Designing a minibinder for a Ralstonia immunity protein

How can a small helical protein hold on to a surface that mixes oily side chains with polar backbone? This site, on immunity protein 26 of a Ralstonia polymorphic toxin system, offers aromatic and aliphatic groups on its strands and loops, with charged residues nearby. A binder must cover the oily parts while replacing the hydrogen bonds that water makes to the rest. Every structure and outcome described here is computed, not measured.

Target sequence: MSSHTYKEGDVFFVPLGGGECALGVVARANRKKGIVVGYLFKGFPENAPDYTTLDLAADCIVKILRFEDLALTKGNLPIVFHLKDWHAEEWPIPKFVREDPFTKRACFVSYADDDPSIELGEEPFAGNPMDYPKAGLAGAGFVEKLLAKLPT

Starting binder: DQEQRDNLENLIGRVNADNVRFAEIALRLAFRYGGITADVLADAIAKTEKRLADPNLSPETRKALERLLALLRELQPFAEERERRDRATGRPSQ

Structure prediction before any mutation:
Amino acid sequence: MSSHTYKEGDVFFVPLGGGECALGVVARANRKKGIVVGYLFKGFPENAPDYTTLDLAADCIVKILRFEDLALTKGNLPIVFHLKDWHAEEWPIPKFVREDPFTKRACFVSYADDDPSIELGEEPFAGNPMDYPKAGLAGAGFVEKLLAKLPT
Amino acid sequence: DQEQRDNLENLIGRVNADNVRFAEIALRLAFRYGGITADVLADAIAKTEKRLADPNLSPETRKALERLLALLRELQPFAEERERRDRATGRPSQ
């Protein structure tokens, strides 16, 4: 049985269909527990850009998500390249937001920087929950669904 | 290196009419951010030519692979020039 490997600094392809594409970066990973924090990018120019001018962080929509690695290990999100000179500290892991669906109270949730499977704690939240990644663990297929809903 | 070759081989193997635009974007980003060398691009060119030699390709897939091949060939002199500059500055090439 084939299982696709991945590591921090890998860039993966997210097929969205209909001429749309997205990419993700494995920013943190716990391979044993199958948990990844990824930076997700959409909104690439339709024409192939000049290779010297495209700035991935500045030119593309950025979302951050904590998700199960099943789509990666099954090869549904194929690795396309590895970032040269990968340094995890250049890809910070933000606080996430957990919102109680009943009370609508929200809190910040922190995950360990070197292990996305470890929740460190909660802190009081004020602001707009939509400005932060949602805490928890997104399941298989959610990366594609999230990115498909974003504007191009 | 071998990882880069394997990644590009996988990308090339998945190309069709529906996804070639994505493959072109991924290739340009791999060149800019992944450090793709001229030797790795030459290997990718050869693998793309091998796919194009398959008489059972649909016309749509053939056209998509021809687009990718054109981009690979466009990038190769830039990779060679980048590597020449690296050698001129005394940095080891990969």

Each candidate is made from, and compared with, the best design so far, called the template. The starting binder is the first template.

1. Q: Binder Gly34, in the loop after helix 2, grazes the target's Phe81, His82 and Lys84. What does G34V do? A: The predicted effect is strongly negative, and no reliable pose emerges. A branched side chain may crowd the target or resist a backbone turn that glycine makes easily.

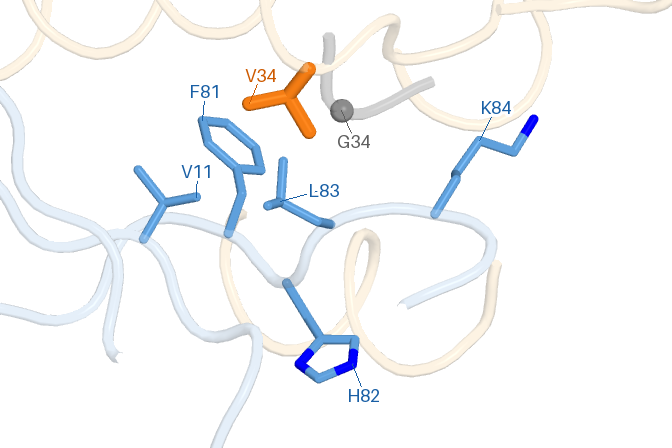
G34V near target Phe81, His82 and Lys84, with the old side chain gray, the new one orange and target residues blue. Only one of the repeated predictions is pictured each time, with dashes for its possible hydrogen bonds; a bond that most other predictions lack is treated as absent in the text.

2. Q: Binder Tyr33, at the end of helix 2, hydrogen-bonds to the backbone of target Leu54 and Leu56, rests against target Leu56, Phe81 and Leu83, and makes a backbone-to-backbone bond with target Lys84. How does Y33L fare? A: It is predicted to bind far worse, with no dependable placement. Leucine is oily, but probably lacks both the reach and the polar tip needed here.

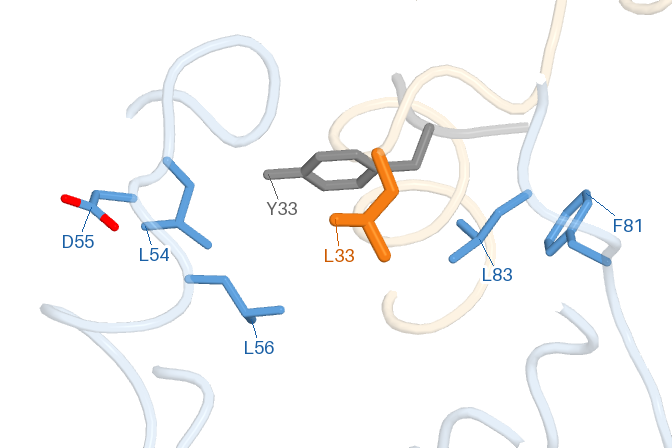
Y33L beside target Leu54, Leu56, Phe81 and Leu83.

3. Q: What about Y33T, which puts a small hydroxyl-bearing residue where the tyrosine spans target Leu54, Leu56 and Phe81? A: This candidate is predicted to bind much worse, and its pose is uncertain. Threonine's hydroxyl probably sits too near the binder's own backbone to reach the same partners.

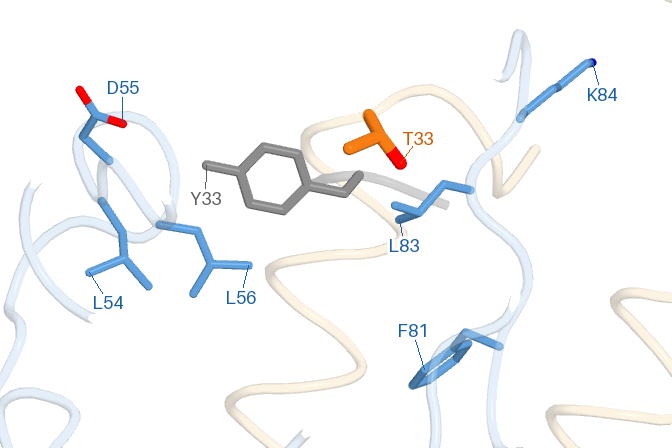
Y33T with target Leu54, Leu56, Phe81 and Lys84.

4. Q: Binder Phe31 in helix 2 and Phe78 in helix 4 both lean on target Tyr51. What follows from F31Y+F78L? A: The predicted effect is positive, and this becomes the template. Neither new residue keeps a steady target contact, and binder Arg32 stops packing against target Leu54. The contacts do not explain the gain, and neither edit can be credited alone.

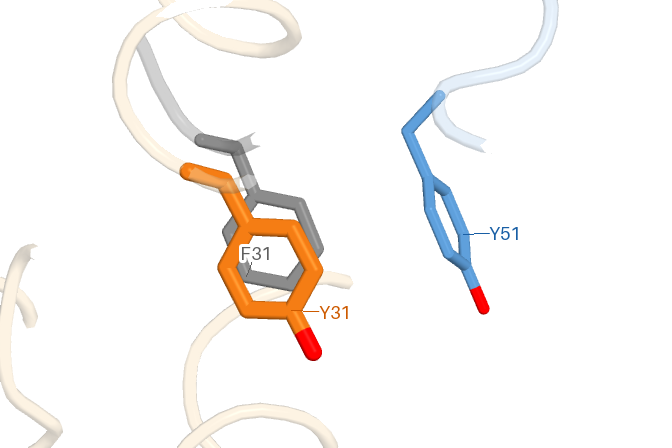
F31Y near target Tyr51.

5. Q: Binder Leu11, in helix 1, only brushes target Val80. How does L11Y change things? A: The candidate is predicted to bind worse. The tyrosine packs against target Val80 and hydrogen-bonds to the backbone of target Ile79, while binder Ile25 gains target Phe13. However, binder Asn7, Arg14 and Tyr33 lose their packing on target Val80, Pro78 and Leu83, respectively. The larger ring may earn its contacts by displacing others.

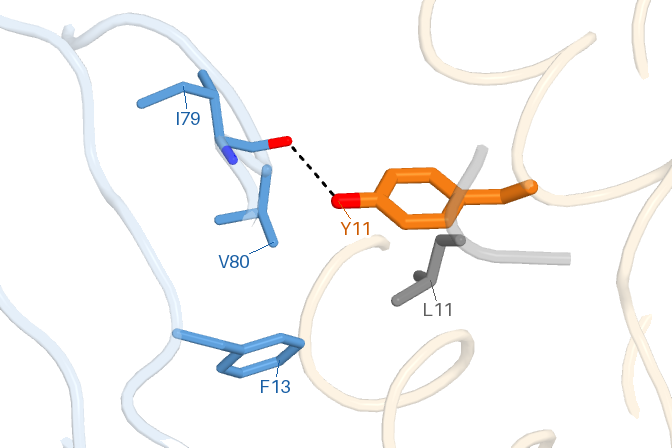
L11Y beside target Phe13, Ile79 and Val80.

6. Q: Binder Phe22, in helix 2, lies against target Phe13, Glu20 and Cys21, while binder Tyr33 bonds to the target's Leu54 backbone and touches its Leu56, Phe81 and Leu83. What does F22I+Y33I do? A: The predicted effect is sharply negative, with no trustworthy pose. Isoleucine probably copies neither flat ring well, although the blame cannot be divided between the edits.

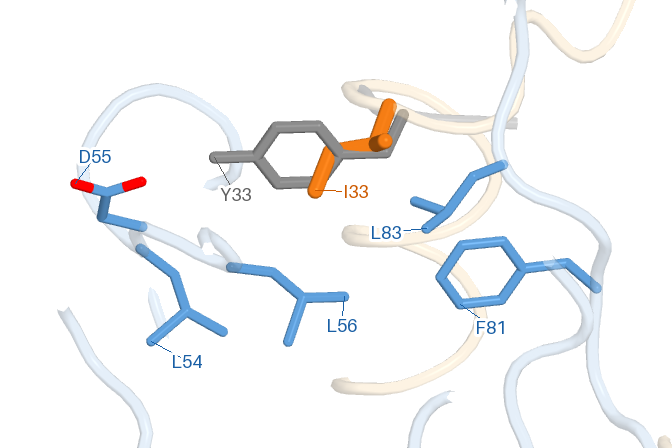
Y33I, laid onto the template's pose, near target Leu54, Leu56, Phe81 and Leu83.

7. Q: Y33S+E74L changes that same tyrosine along with binder Glu74, a helix 4 residue with no lasting target contact. What is the result? A: The pair is predicted to bind far worse and finds no settled position. Serine would leave the ring's space empty, which may be explanation enough; the leucine's own effect is unknown.

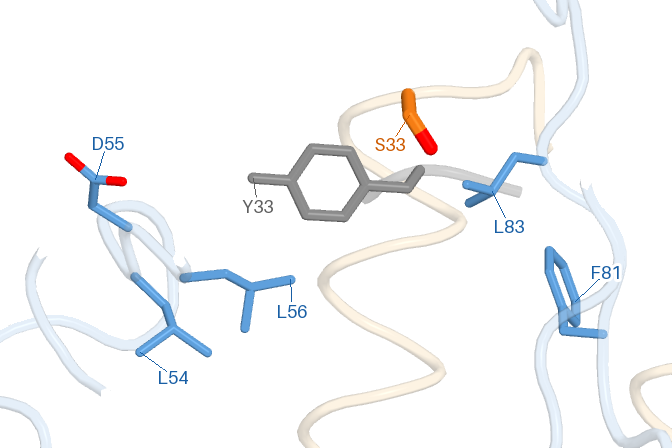
Y33S near target Leu54, Leu56, Phe81 and Leu83.

8. Q: Y33F+G34A removes the hydroxyl from the tyrosine bonded to target Leu54 and adds a methyl to the glycine skimming target Phe81, His82 and Lys84. How does it compare? A: The predicted effect is strongly negative, and the complex cannot be modelled with confidence. A lost hydrogen bond, a crowded loop or both could be responsible.

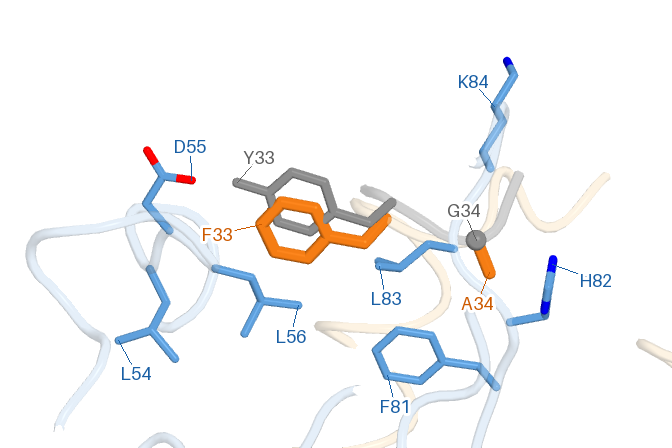
Y33F+G34A with target Leu54, Phe81, His82 and Lys84.

9. Q: What does Y33F do alone, at the position that bonds to the target's Leu54 backbone and packs against its Leu56, Phe81 and Leu83? A: It is predicted to bind much worse. Phenylalanine keeps the target's Leu83 and the backbone bond to its Lys84, but loses the other contacts; binder Arg32 gains packing on target Thr52. Since only the hydroxyl has been removed, that group likely anchors the ring.

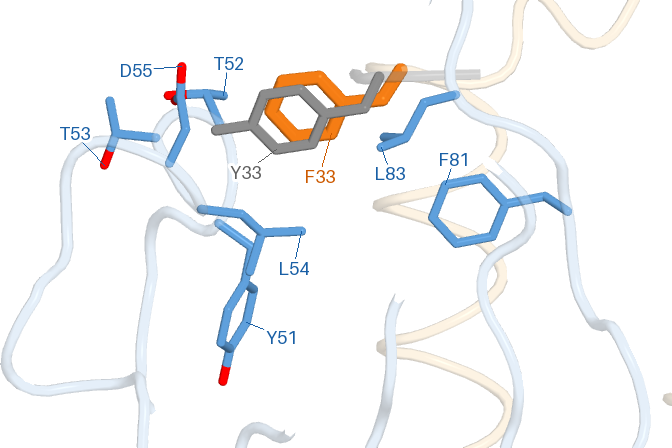
Y33F among target Thr52, Leu54, Phe81 and Leu83.

10. Q: How does G34S fare, given the glycine's light touch on target Phe81, His82 and Lys84? A: The predicted effect is negative. Serine does pack against target Phe81, but even a small side chain seems to cost more in room or backbone freedom than that contact repays.

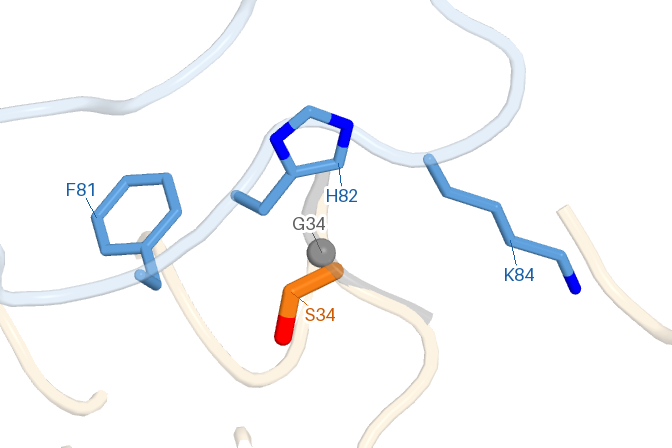
G34S beside target Phe81, His82 and Lys84.

11. Q: Binder Asp18, in the loop between helices 1 and 2, has no steady partner on the target. What does the charge reversal D18K do? A: This candidate is predicted to bind better and becomes the template. The lysine lies against target Gly18. Its longer chain may help cover that loop, and its positive charge may suit the neighborhood of target Glu20, though no salt bridge appears.

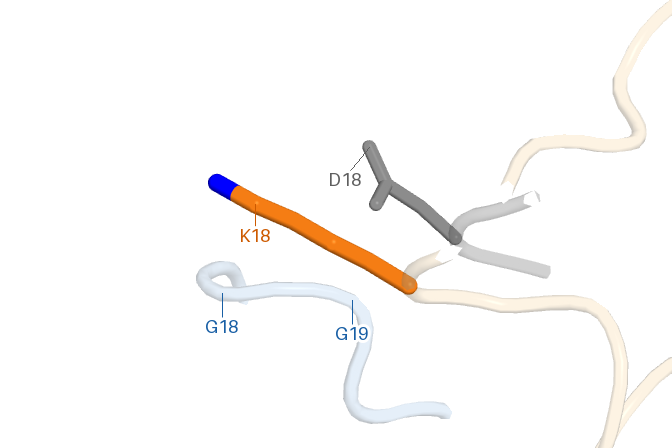
D18K near target Gly18 and Gly19.

12. Q: Binder Phe22 now touches target Phe13, Gly19, Glu20, Cys21 and Phe44, and binder Tyr33 bonds to and packs on target Thr52 and Thr53. What comes of F22Y+Y33V? A: The predicted effect is heavily negative, with no credible pose. Valine cannot supply the tyrosine's side-chain hydrogen bonds, but this pair does not reveal each edit's share.

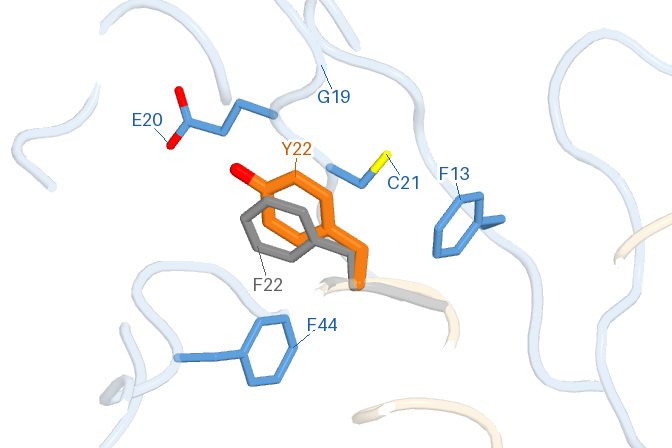
F22Y, laid onto the template's pose, among target Phe13, Glu20, Cys21 and Phe44.

13. Q: Binder Gly13 sits within helix 1 and makes no steady target contact. What happens with G13E? A: The design is predicted to bind better and is the new template. Glutamate has no steady target contact either, yet binder Asn7 gains packing on target Phe81, binder Asn10 bonds to the backbone of target Ile79, and binder Leu11 settles on target Val80. Glutamate favors helices more than glycine does, so it may steady the helix that carries these residues.

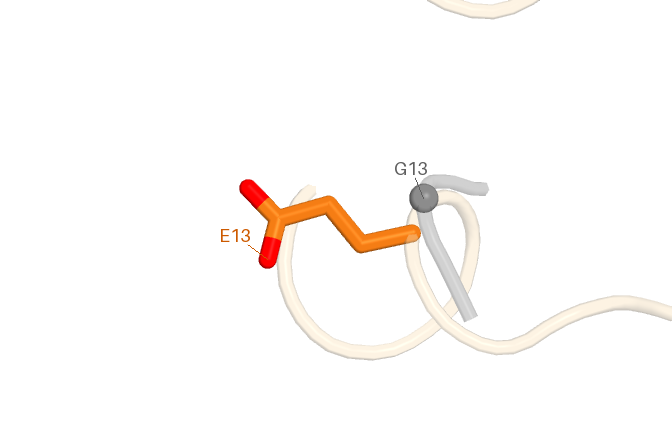
G13E, with no target residue close enough to be drawn.

14. Q: On this template, what does G34I do where the glycine just meets target Phe81, His82 and Lys84? A: It is predicted to bind far worse, without a reliable pose. Like valine, isoleucine branches close to the backbone and probably fits this loop poorly.

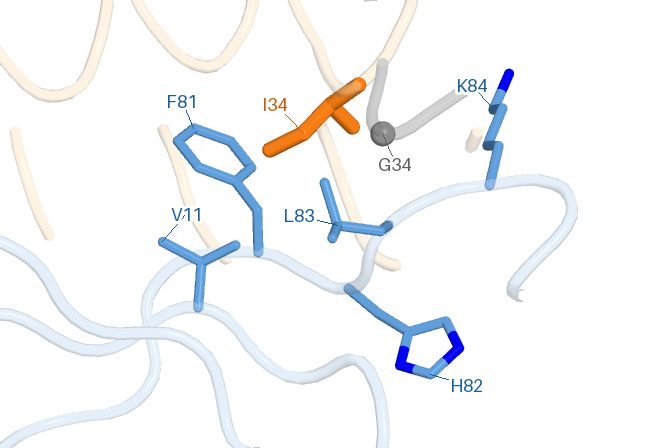
G34I near target Phe81, His82 and Lys84.

15. Q: Binder Glu3, in helix 1, forms a salt bridge with target Lys7 and lies near the like-charged target Asp10. Binder Tyr33 now bonds to the backbone of target Thr52, Thr53 and Leu54. How does E3D+Y33F fare? A: The predicted effect is strongly negative, and the placement is uncertain. Y33F was costly alone on an earlier template, so this says little about the shorter acid.

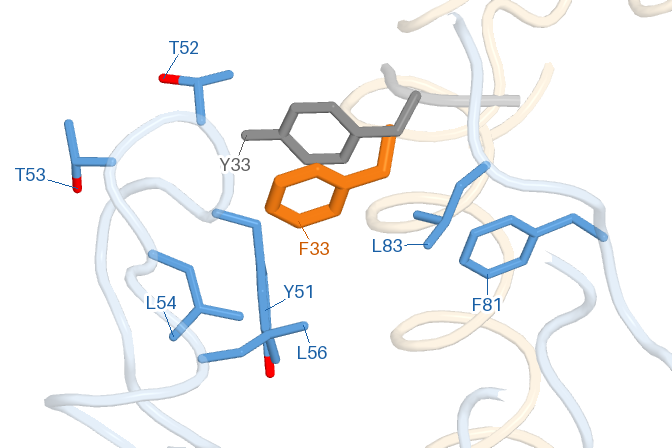
Y33F with target Thr52, Thr53, Leu54 and Leu83.

16. Q: Besides those bonds, binder Tyr33 packs against target Thr53, Leu54 and Leu83. What does Y33V do by itself? A: The candidate is predicted to bind much worse and yields no convincing pose. Valine has neither ring nor hydroxyl, and this position appears to need both.

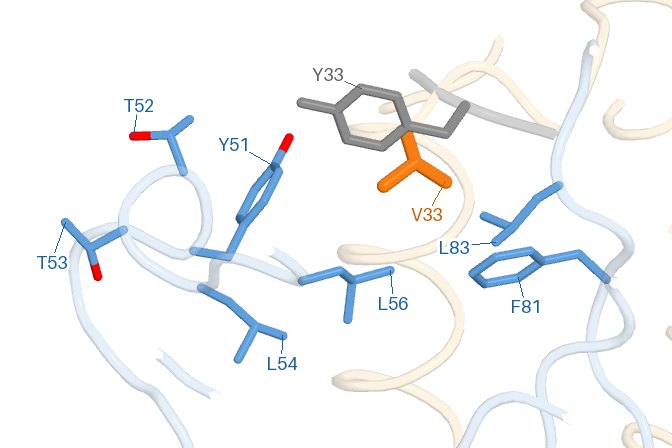
Y33V near target Thr53, Leu54 and Leu83.

17. Q: Binder Asn7, in helix 1, nestles against target Ile79, Val80 and Phe81. What is the effect of N7H? A: The predicted effect is large and negative, leaving the pose unresolved. Histidine's rigid ring may be too bulky for a spot so close to the target strand.

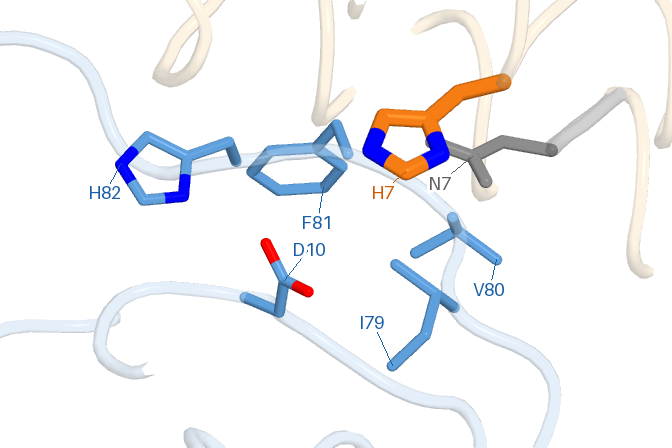
N7H beside target Ile79, Val80 and Phe81.

18. Q: Binder Phe22 rests on target Phe13, Glu20, Cys21 and Phe44. What does F22Y do alone? A: It is predicted to bind far worse. Tyrosine keeps those contacts except for target Glu20, and binder Lys18 loses target Gly18. The added hydroxyl may be hard to accommodate in this largely oily patch, nudging the nearby loop away.

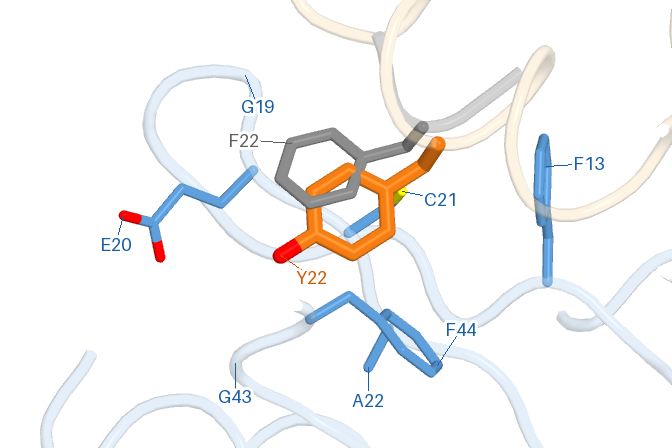
F22Y among target Phe13, Glu20, Cys21 and Phe44.

The best design overall is candidate 13, which carries G13E+D18K+F31Y+F78L. It is predicted to bind far better than the starting binder, and its interface is modelled with confidence.

Final binder: DQEQRDNLENLIERVNAKNVRFAEIALRLAYRYGGITADVLADAIAKTEKRLADPNLSPETRKALERLLALLRELQPLAEERERRDRATGRPSQ

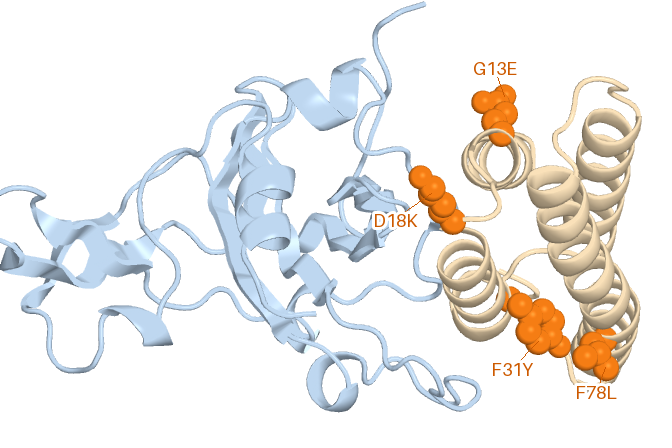
The whole final complex, with the target pale blue, the binder pale orange and side chains that differ from the start as orange spheres.

What does this target want from a binder? The predictions favor two aromatic anchors on helix 2. Binder position 33 calls for tyrosine, whose ring packs against target Thr53, Leu54 and Leu83 while its hydroxyl reaches the backbone from Thr52 to Leu54. Binder position 22 favors phenylalanine against target Phe13, Cys21 and Phe44. Between them, the binder's nonpolar Ile25, Leu29 and Ala30 cover target Phe44, Tyr51 and Phe81. Binder Arg14, Arg21 and Arg32 add hydrogen bonds to target backbone, and binder Glu3 pairs with target Lys7, though none of these was tested alone.

Along helix 1, the predictions favor keeping Asn7 and Leu11 against the target's Val80 strand, with helix-friendly glutamate at binder position 13. They also favor lysine at binder position 18, glycine at 34, and Tyr31 and Leu78 as a pair. They argue against rings at binder positions 7 and 11, a hydroxyl on the ring at 22, any of the tested replacements for Tyr33, and added bulk at 34.